# Reading a minibinder's interface with a Corynebacterium YbjN domain protein

The starting design was a helical minibinder of 78 residues, set against a YbjN domain-containing protein from Corynebacterium. Every structure and every effect on binding described here is a computational prediction, not an experimental measurement.

Target sequence: MENDDIAEVTLERIEEILLTEGIECVQEGRVLRTGYSNSAIALTIDNDRLVCDSLWRGQVALSDGAGLMHALNQWNQNQIAPTLRFFEQEGSHLVVSAYRQANVSEGLSHDQLGAFVLSCLETIDAAFSYVEQQFPELVTWRYQS

Starting binder: MSERERRLEELIRFMREVLGDYLSDSQLDYLEAIIREEFSDEDMAELEERLADAAAGGEDPRRAAKKIEIWVNRHDLQ

Here is the predicted structure of the unmutated complex.
């Protein structure tokens, strides 16, 4: 049976791809989770879209918002993906997210799906490395058990 | 120092040697904390095997390091 036929995109197919690549992940309901030490990554399927969304662990002071906006806009102007965004969390600080999506209404072959998902992980890694280079003072978080 | 503590210190040193060119000190510090706080003896043995495999080659070393990072971080995936 050929693995490269176009087929419906499901989280189960994505999980199989990641585990075959040796990449740990956990499916929890309708969300597939993985992540680096500095970021959480979630993959979901919303009707016709495969969405990869990631949160950087760093917390940015509200007063640093202008500098953060400049750095993220610089990334977004120079890179096709992921899109970097920031949000205020509970009035206390700003958080950085990375976002990618693909239309999957017509399905994807195994190779197409794998290429997209692995590219998501790789480009998110690059994007948050860029953020950490811009804000090295914020790379000081500690593991809390 | 107990035998387990000695083995843990040796394992952390090995991790930092194998992954050090591919992860920042902050990323390594975070992984070290997970290992010290959460790893069972079985987890330590698995990490040692994964590090040895990465050191032996056969895969792009940056990619191998990132997979180990993800695996250690699996405690936070839920």
């Amino acid at each position: 049976m050929e693995n490269d036929d176009i087929a419906e995109v499901t989280l189960e197919r994505i999980e199989e791809i990641l585990l075959t690549e040796g990449i740990e992940c956990v499916q929890e309901g309708r969300v597939l989770r993985t992540g680096y030490s500095n970021s959480a990554i979630a993959l979901t399927i919303d009707n016709d879209r495969l969405v990869c969304d990631s949160l950087w662990r760093g917390q940015v002071a509200l007063s640093d918002g202008a500098g953060l906006m400049h750095a993220l806009n610089q990334w977004n102007q120079n890179q096709i993906a992921p899109t970097l965004r920031f949000f205020e969390q509970e009035g206390s600080h700003l958080v950085v997210s990375a976002y990618r999506q693909a239309n999957v209404s017509e399905g994807l072959s195994h190779d197409q799906l794998g290429a997209f998902v692995l590219s998501c992980l790789e480009t998110i890694d690059a994007a948050f490395s860029y953020v950490e280079q811009q804000f090295p003072e914020l790379v000081t978080w500690r593991y809390q058990s | 120092m107990s035998e387990r503590e000695r083995r843990l210190e040796e394992l952390i040193r090995f991790m930092r040697e194998v992954l050090g060119d591919y992860l920042s000190d902050s990323q390594l510090d975070y992984l070290e904390a997970i290992i010290r706080e959460e790893f069972s003896d079985e987890d330590m043995a698995e990490l040692e095997e994964r590090l040895a495999d990465a050191a032996a080659g056969g895969e792009d070393p940056r990619r191998a390091a990132k997979k180990i990072e993800i695996w250690v971080n699996r405690h936070d995936l839920q």

The binder's helix 2 lay along the target's C-terminal loop, from Val139 to Tyr143. Helix 4 crossed the target's Glu21 to Glu24, Tyr36 and Ser37, and formed salt bridges with its Asp125. Helix 3 reached the target's Glu24, and the binder's tail rested against the strands nearby. Each step edited the current lead, initially this design.

## Helix 2 and the charged side chains

Step 1 changed the binder's isoleucine 34 to phenylalanine, and the modelled interface deteriorated. Both side chains packed against the target's Tyr143, so the ring found no new partner, while the binder's Leu77 lost touch with the target's Val26. The extra bulk may have shifted the fit, and the edit was dropped.

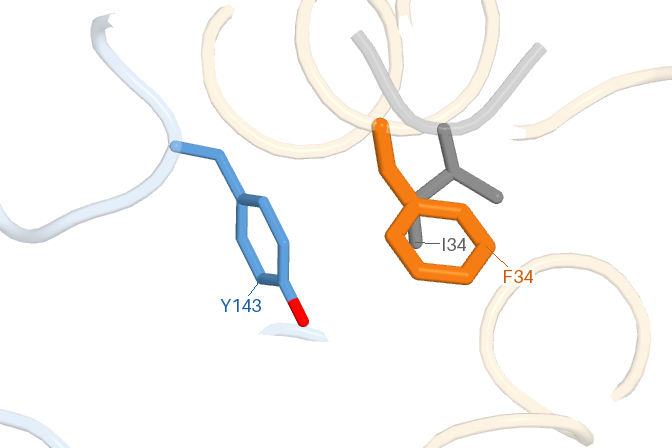
Isoleucine 34 to phenylalanine beside the target's Tyr143, with the old side chain gray, the new one orange and target residues blue. Dashes in these pictures mark polar contacts in a single prediction; the text follows the consensus of the predictions, so the two can differ.

Step 2, lysine 67 to methionine in helix 4, was computed to be strongly unfavorable. The lysine had hydrogen-bonded to the target's Glu21 backbone and leaned on its Ile23. Methionine is similarly long but cannot donate that bond, which may be why the binder could no longer be placed reliably.

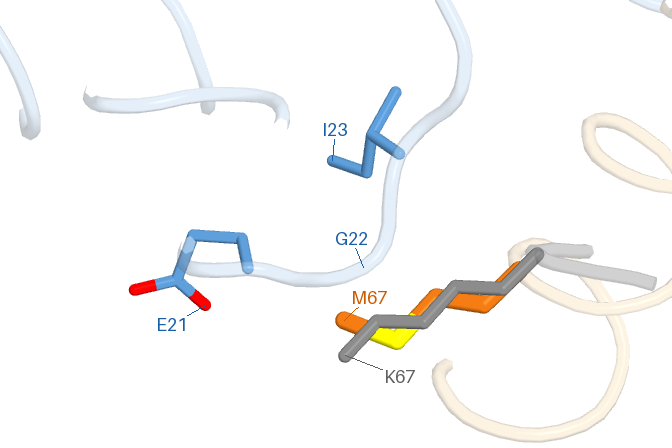
Lysine 67 to methionine near the target's Glu21, Gly22 and Ile23.

Step 3 took the neighboring lysine 66 to asparagine, and predicted binding was much weaker, with no dependable pose. Lys66 had packed against the target's Tyr36 and paired with its Asp125. A short, neutral amide probably could do neither job.

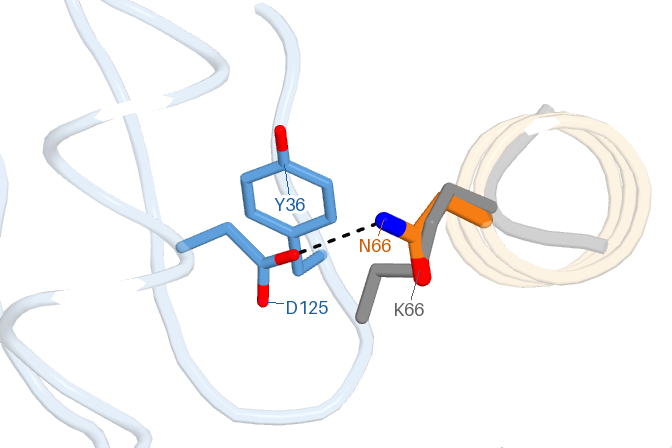
Lysine 66 to asparagine beside the target's Tyr36 and Asp125.

Step 4 combined arginine 50 to tyrosine with aspartate 76 to leucine, and the predicted effect was strongly negative. Arg50 in helix 3 had formed a salt bridge with the target's Glu24, whereas Asp76 in the tail only grazed its Tyr143. The lost bridge was a plausible cause, but the pose was uncertain and neither edit was tested alone.

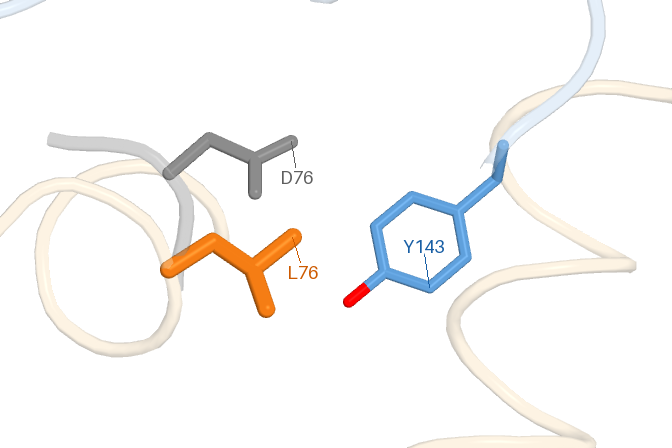
Aspartate 76 to leucine near the target's Tyr143, with the variant overlaid on the earlier pose.

In step 5, glutamate 38 to tryptophan and lysine 67 to arginine were heavily disfavored by the calculation. Glu38 in helix 2 had hydrogen-bonded to the target's Tyr143. Tryptophan was far bulkier, and arginine, though still positive, may have fitted poorly at the target's Glu21 backbone. No reliable placement emerged, and either edit could have been responsible.

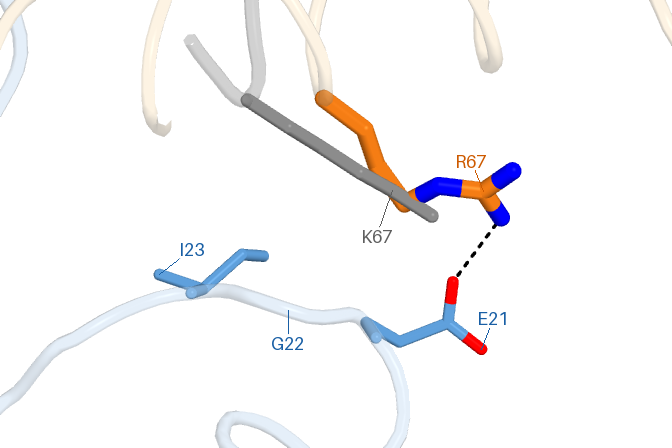
Lysine 67 to arginine near the target's Glu21, Gly22 and Ile23.

Step 6 paired arginine 62 to asparagine with glutamate 69 to lysine, and the modelled interface deteriorated sharply, leaving the pose in doubt. In helix 4, Arg62 had bridged to the target's Asp125, while Glu69 had hydrogen-bonded to the backbone and side chain of its Ser37. The edits removed a positive partner from one site and a hydrogen-bond acceptor from the other. The starting design remained the current lead.

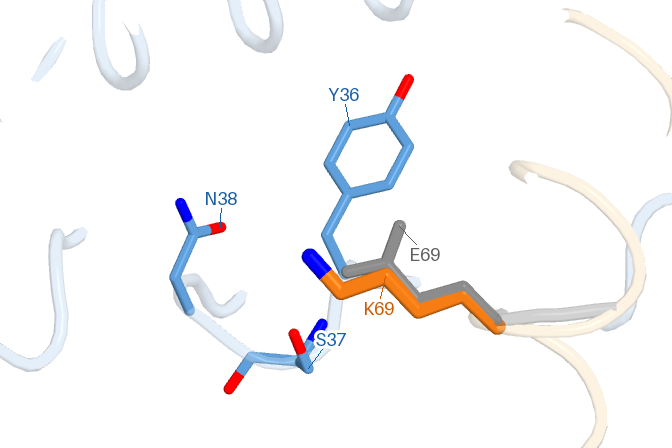
Glutamate 69 to lysine near the target's Tyr36, Ser37 and Asn38, with the variant overlaid on the earlier pose.

## Helix 2 and position 71

Step 7 changed serine 26 to asparagine and isoleucine 34 to valine, and predicted binding was stronger. Asn26 still touched the target's Val139, though without serine's hydrogen bond to its backbone, and the smaller Val34 still met its Tyr143. Elsewhere, the binder's Arg63 gained a salt bridge with the target's Glu122, and the binder's Asn73 moved from the target's Tyr36 to Ser37. The binder may have settled differently, but neither edit could be credited alone. Both entered the current lead.

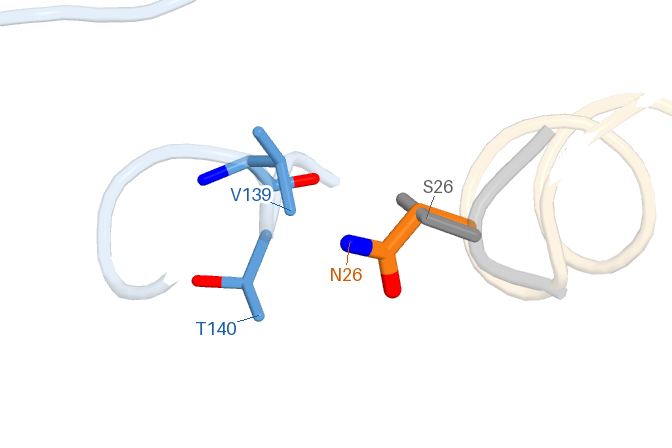
Serine 26 to asparagine beside the target's Val139 and Thr140.

Step 8 tried glutamine 27 to leucine with tryptophan 71 to serine, and the predicted effect was strongly negative. Gln27 in helix 2 had only brushed the target's Ser37, Asn38 and Glu132, while Trp71 in helix 4 had covered its Glu24. Losing that broad ring may have mattered, although the unsettled pose left this open.

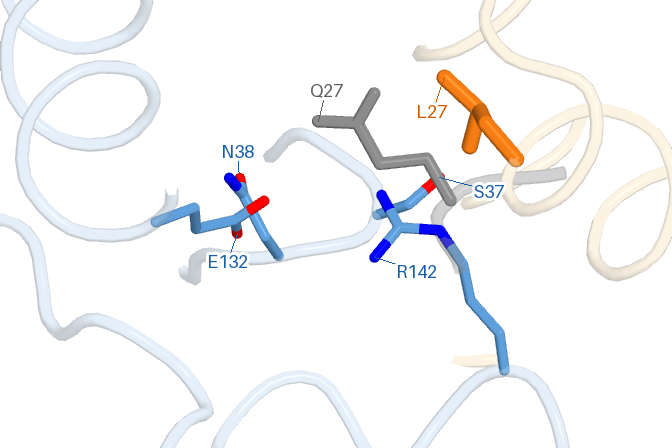
Glutamine 27 to leucine near the target's Ser37, Asn38, Glu132 and Arg142.

Step 9, glutamine 27 to tyrosine with tryptophan 71 to phenylalanine, was computed to be very unfavorable and gave no trustworthy pose. Tyrosine might have crowded the polar patch around the target's Asn38, and phenylalanine offered its Glu24 a smaller ring. Neither this pair nor the preceding one was kept.

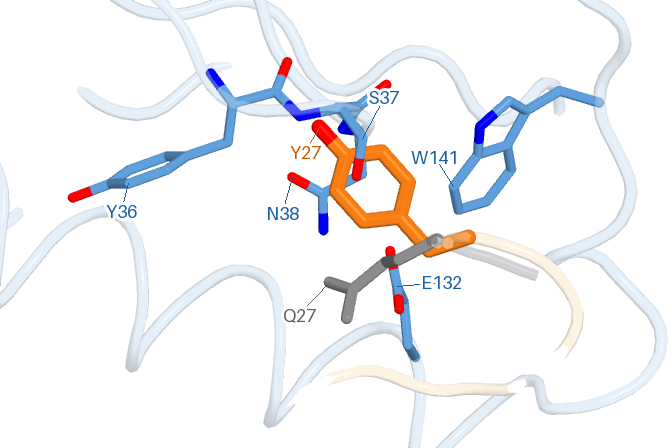
Glutamine 27 to tyrosine near the target's Ser37, Asn38 and Trp141, with the variant overlaid on the earlier pose.

## The tail and the Ser37 loop

Step 10 changed aspartate 76 to tyrosine, and the calculation disfavored it. In the current lead, Asp76 formed a salt bridge with the target's Arg57. Tyrosine instead packed on Arg57 and the target's Ala40, apparently a poor exchange for the charge pair, and it was set aside.

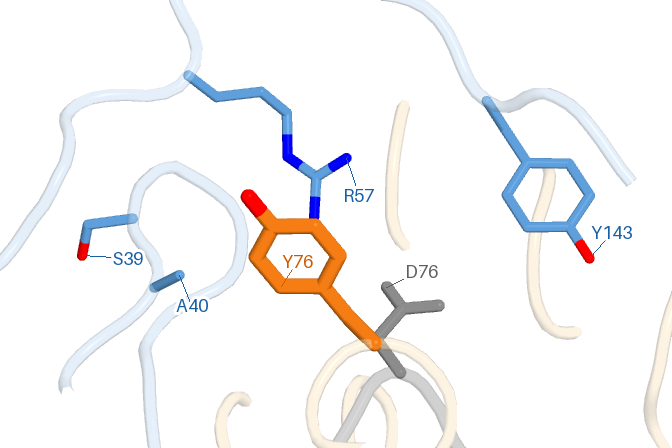
Aspartate 76 to tyrosine near the target's Ala40, Arg57 and Tyr143.

Step 11, leucine 77 to methionine, left predicted binding about the same. Leucine had rested on the target's Cys25, Val26 and Thr34, and methionine also reached its Glu24 and Arg33. The flexible chain's wider reach brought no clear benefit, so leucine stayed.

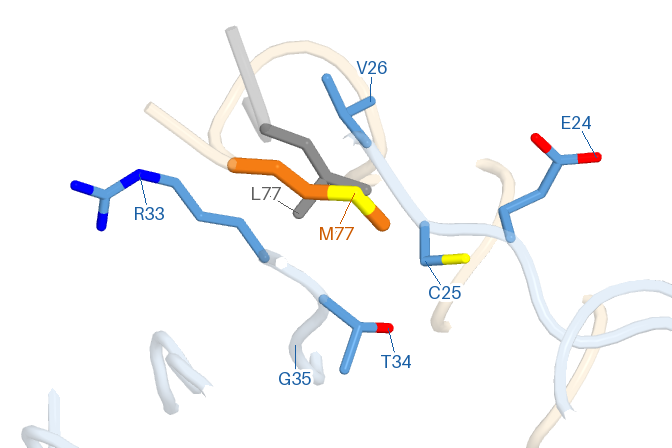
Leucine 77 to methionine against the target's Glu24 to Val26 and Arg33 to Gly35.

With step 12, glutamate 69 to glutamine, the modelled interface deteriorated greatly. Glutamine still packed against the target's Tyr36 and Ser37 but lost the hydrogen bonds to Ser37, and the binder's Arg63 lost its salt bridge. Since the shapes are so alike, the carboxylate itself seemed important, consistent with step 6. Glutamate was retained.

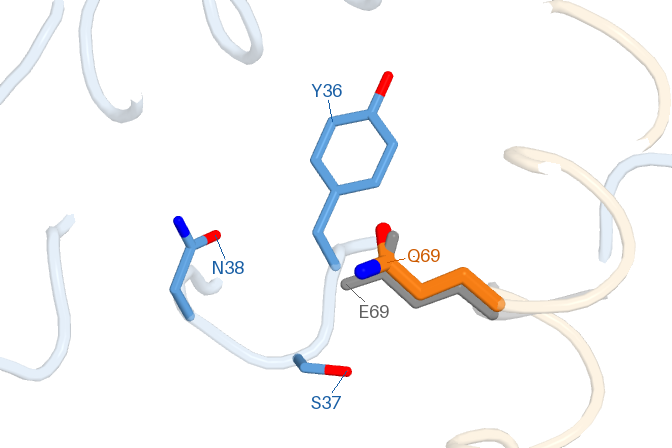
Glutamate 69 to glutamine beside the target's Tyr36, Ser37 and Asn38.

Step 13 joined leucine 77 to phenylalanine with glutamine 78 to asparagine, and the predicted effect was positive. Phe77 kept leucine's contacts and spread onto the target's Glu24, Arg33 and Gly35. Gln78 had lacked a steady partner, whereas Asn78 hydrogen-bonded to the target's Arg33. The backbones of binder residues 76 and 78 also bonded to the target's Arg57. A better-seated tail plausibly outweighed losing the bridge from the binder's Arg63, and the pair joined the current lead.

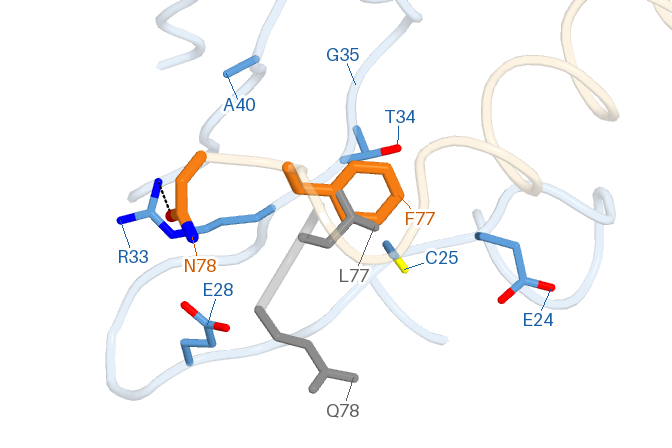
Leucine 77 to phenylalanine and glutamine 78 to asparagine near the target's Glu24, Cys25, Arg33 and Thr34.

## Helix 3, the tail and helix 2

Step 14 took glutamate 49 to arginine, and the predicted effect was neutral. Neither side chain at this helix 3 position held a steady contact with the target, which probably explained why the charge reversal mattered so little. It was not adopted.

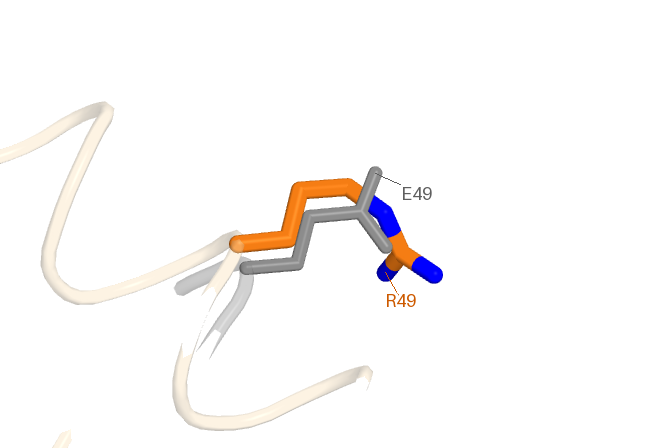
Glutamate 49 to arginine, with no target residue close enough to draw.

Step 15 returned to aspartate 76 to tyrosine, and the modelled interface improved. In the remodelled tail, Asp76 held the target's Arg57 only through its backbone, so there was no salt bridge to sacrifice as in step 10. Tyrosine preserved that backbone bond while packing against and hydrogen-bonding to the target's Tyr143. The edit's value apparently depended on its neighbors, and it was carried into the current lead.

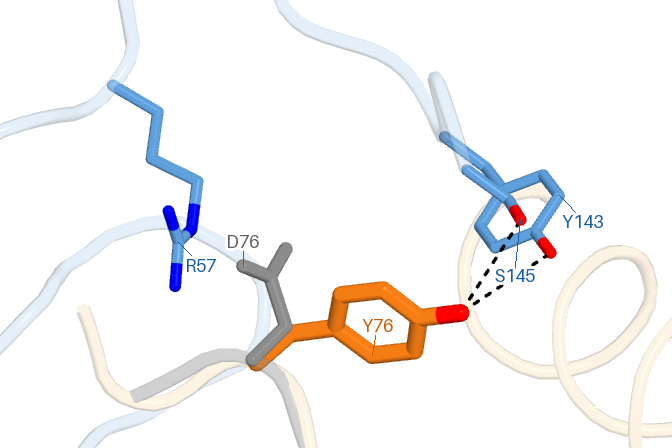
Aspartate 76 to tyrosine near the target's Arg57, Tyr143 and Ser145.

Step 16 combined glutamine 27 to arginine with tryptophan 71 to phenylalanine, and predicted binding was weaker. Gln27 had by then been lying against the target's Trp141; arginine instead bridged to its Asp125 and hydrogen-bonded to its Ser129. Phe71 still touched the target's Glu24, but the binder's Tyr30 lost contact with Trp141. Despite the new polar contacts, the pair was discarded.

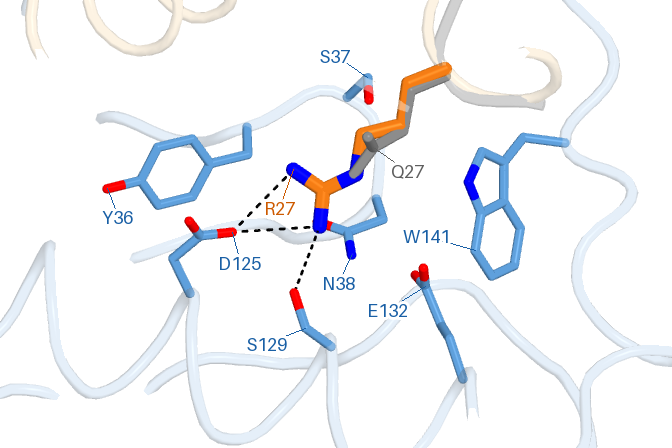
Glutamine 27 to arginine near the target's Asp125, Ser129 and Trp141.

Step 17, leucine 31 to methionine with alanine 33 to glycine, was computed to be unfavorable and was not kept. Either side chain at 31 only skimmed the target's Ser37, but glycine gave up most of alanine's packing on its Tyr143. Glycine also tends to loosen helices, making it the likelier, though unproven, cause.

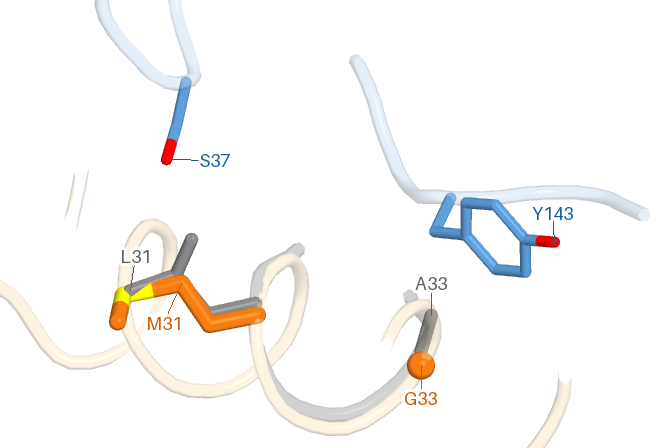
Leucine 31 to methionine and alanine 33 to glycine near the target's Ser37 and Tyr143.

Step 18 tested glutamine 27 to arginine alone, and predicted binding was essentially unchanged. Arginine kept contact with the target's Trp141, touched its Ser37 and bridged to its Asp125, already served by the binder's Arg62 and Lys66. Glutamine stayed, and the comparison pointed to Phe71 as the likely liability in step 16.

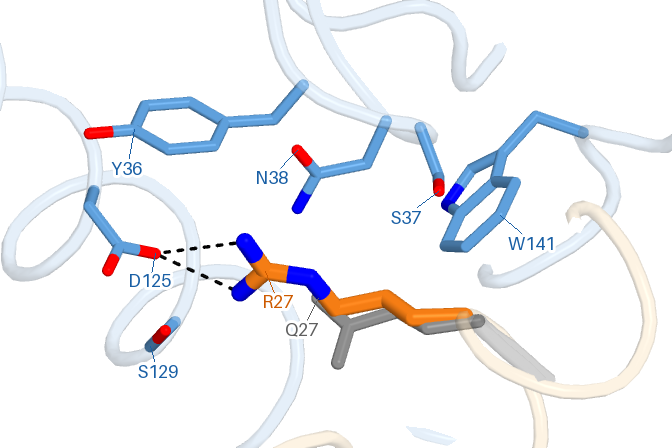
Glutamine 27 to arginine near the target's Ser37, Asp125 and Trp141.

## The whole interface

The best design came from step 15 and carried Asn26, Val34, Tyr76, Phe77 and Asn78. Its predicted binding was far stronger than the starting design's, and its interface was modelled with confidence.

Final binder: MSERERRLEELIRFMREVLGDYLSDNQLDYLEAVIREEFSDEDMAELEERLADAAAGGEDPRRAAKKIEIWVNRHYFN

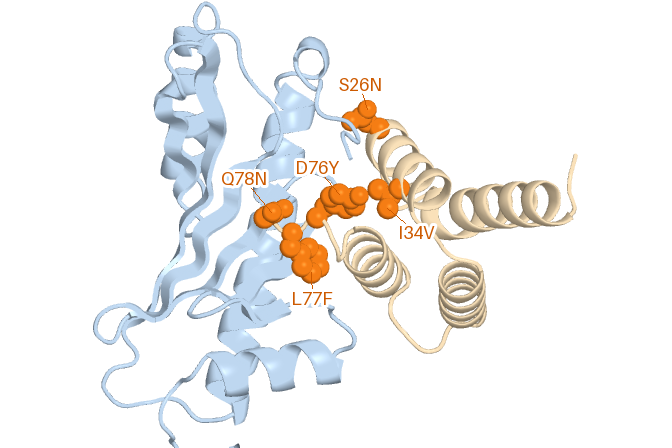
The final complex, with the target pale blue, the binder pale orange and side chains that differ from the start as orange spheres.

The predictions favored keeping the polar anchors of helix 4: lysine at 66 for the target's Tyr36 and Asp125, lysine at 67 for its Glu21 backbone, and glutamate at 69 for its Ser37. They also favored tryptophan at 71 over the target's Glu24. The binder's Arg50, Arg62 and Glu38 looked worth preserving, though each was only changed in a pair.

Along the target's C-terminal loop, the final model placed the binder's Asn26 and Tyr30 against Trp141, and compact Ala33 and Val34 against Tyr143. In the tail, the calculation favored Phe77 on the target's strands together with Asn78, and preferred tyrosine at 76 only once that pair was present.

The predictions argued against neutralizing the helix 4 anchors, shrinking Trp71, putting phenylalanine at 34 and, less certainly, putting glycine at 33. Added contacts alone, as with Met77 or Arg27, brought no computed gain.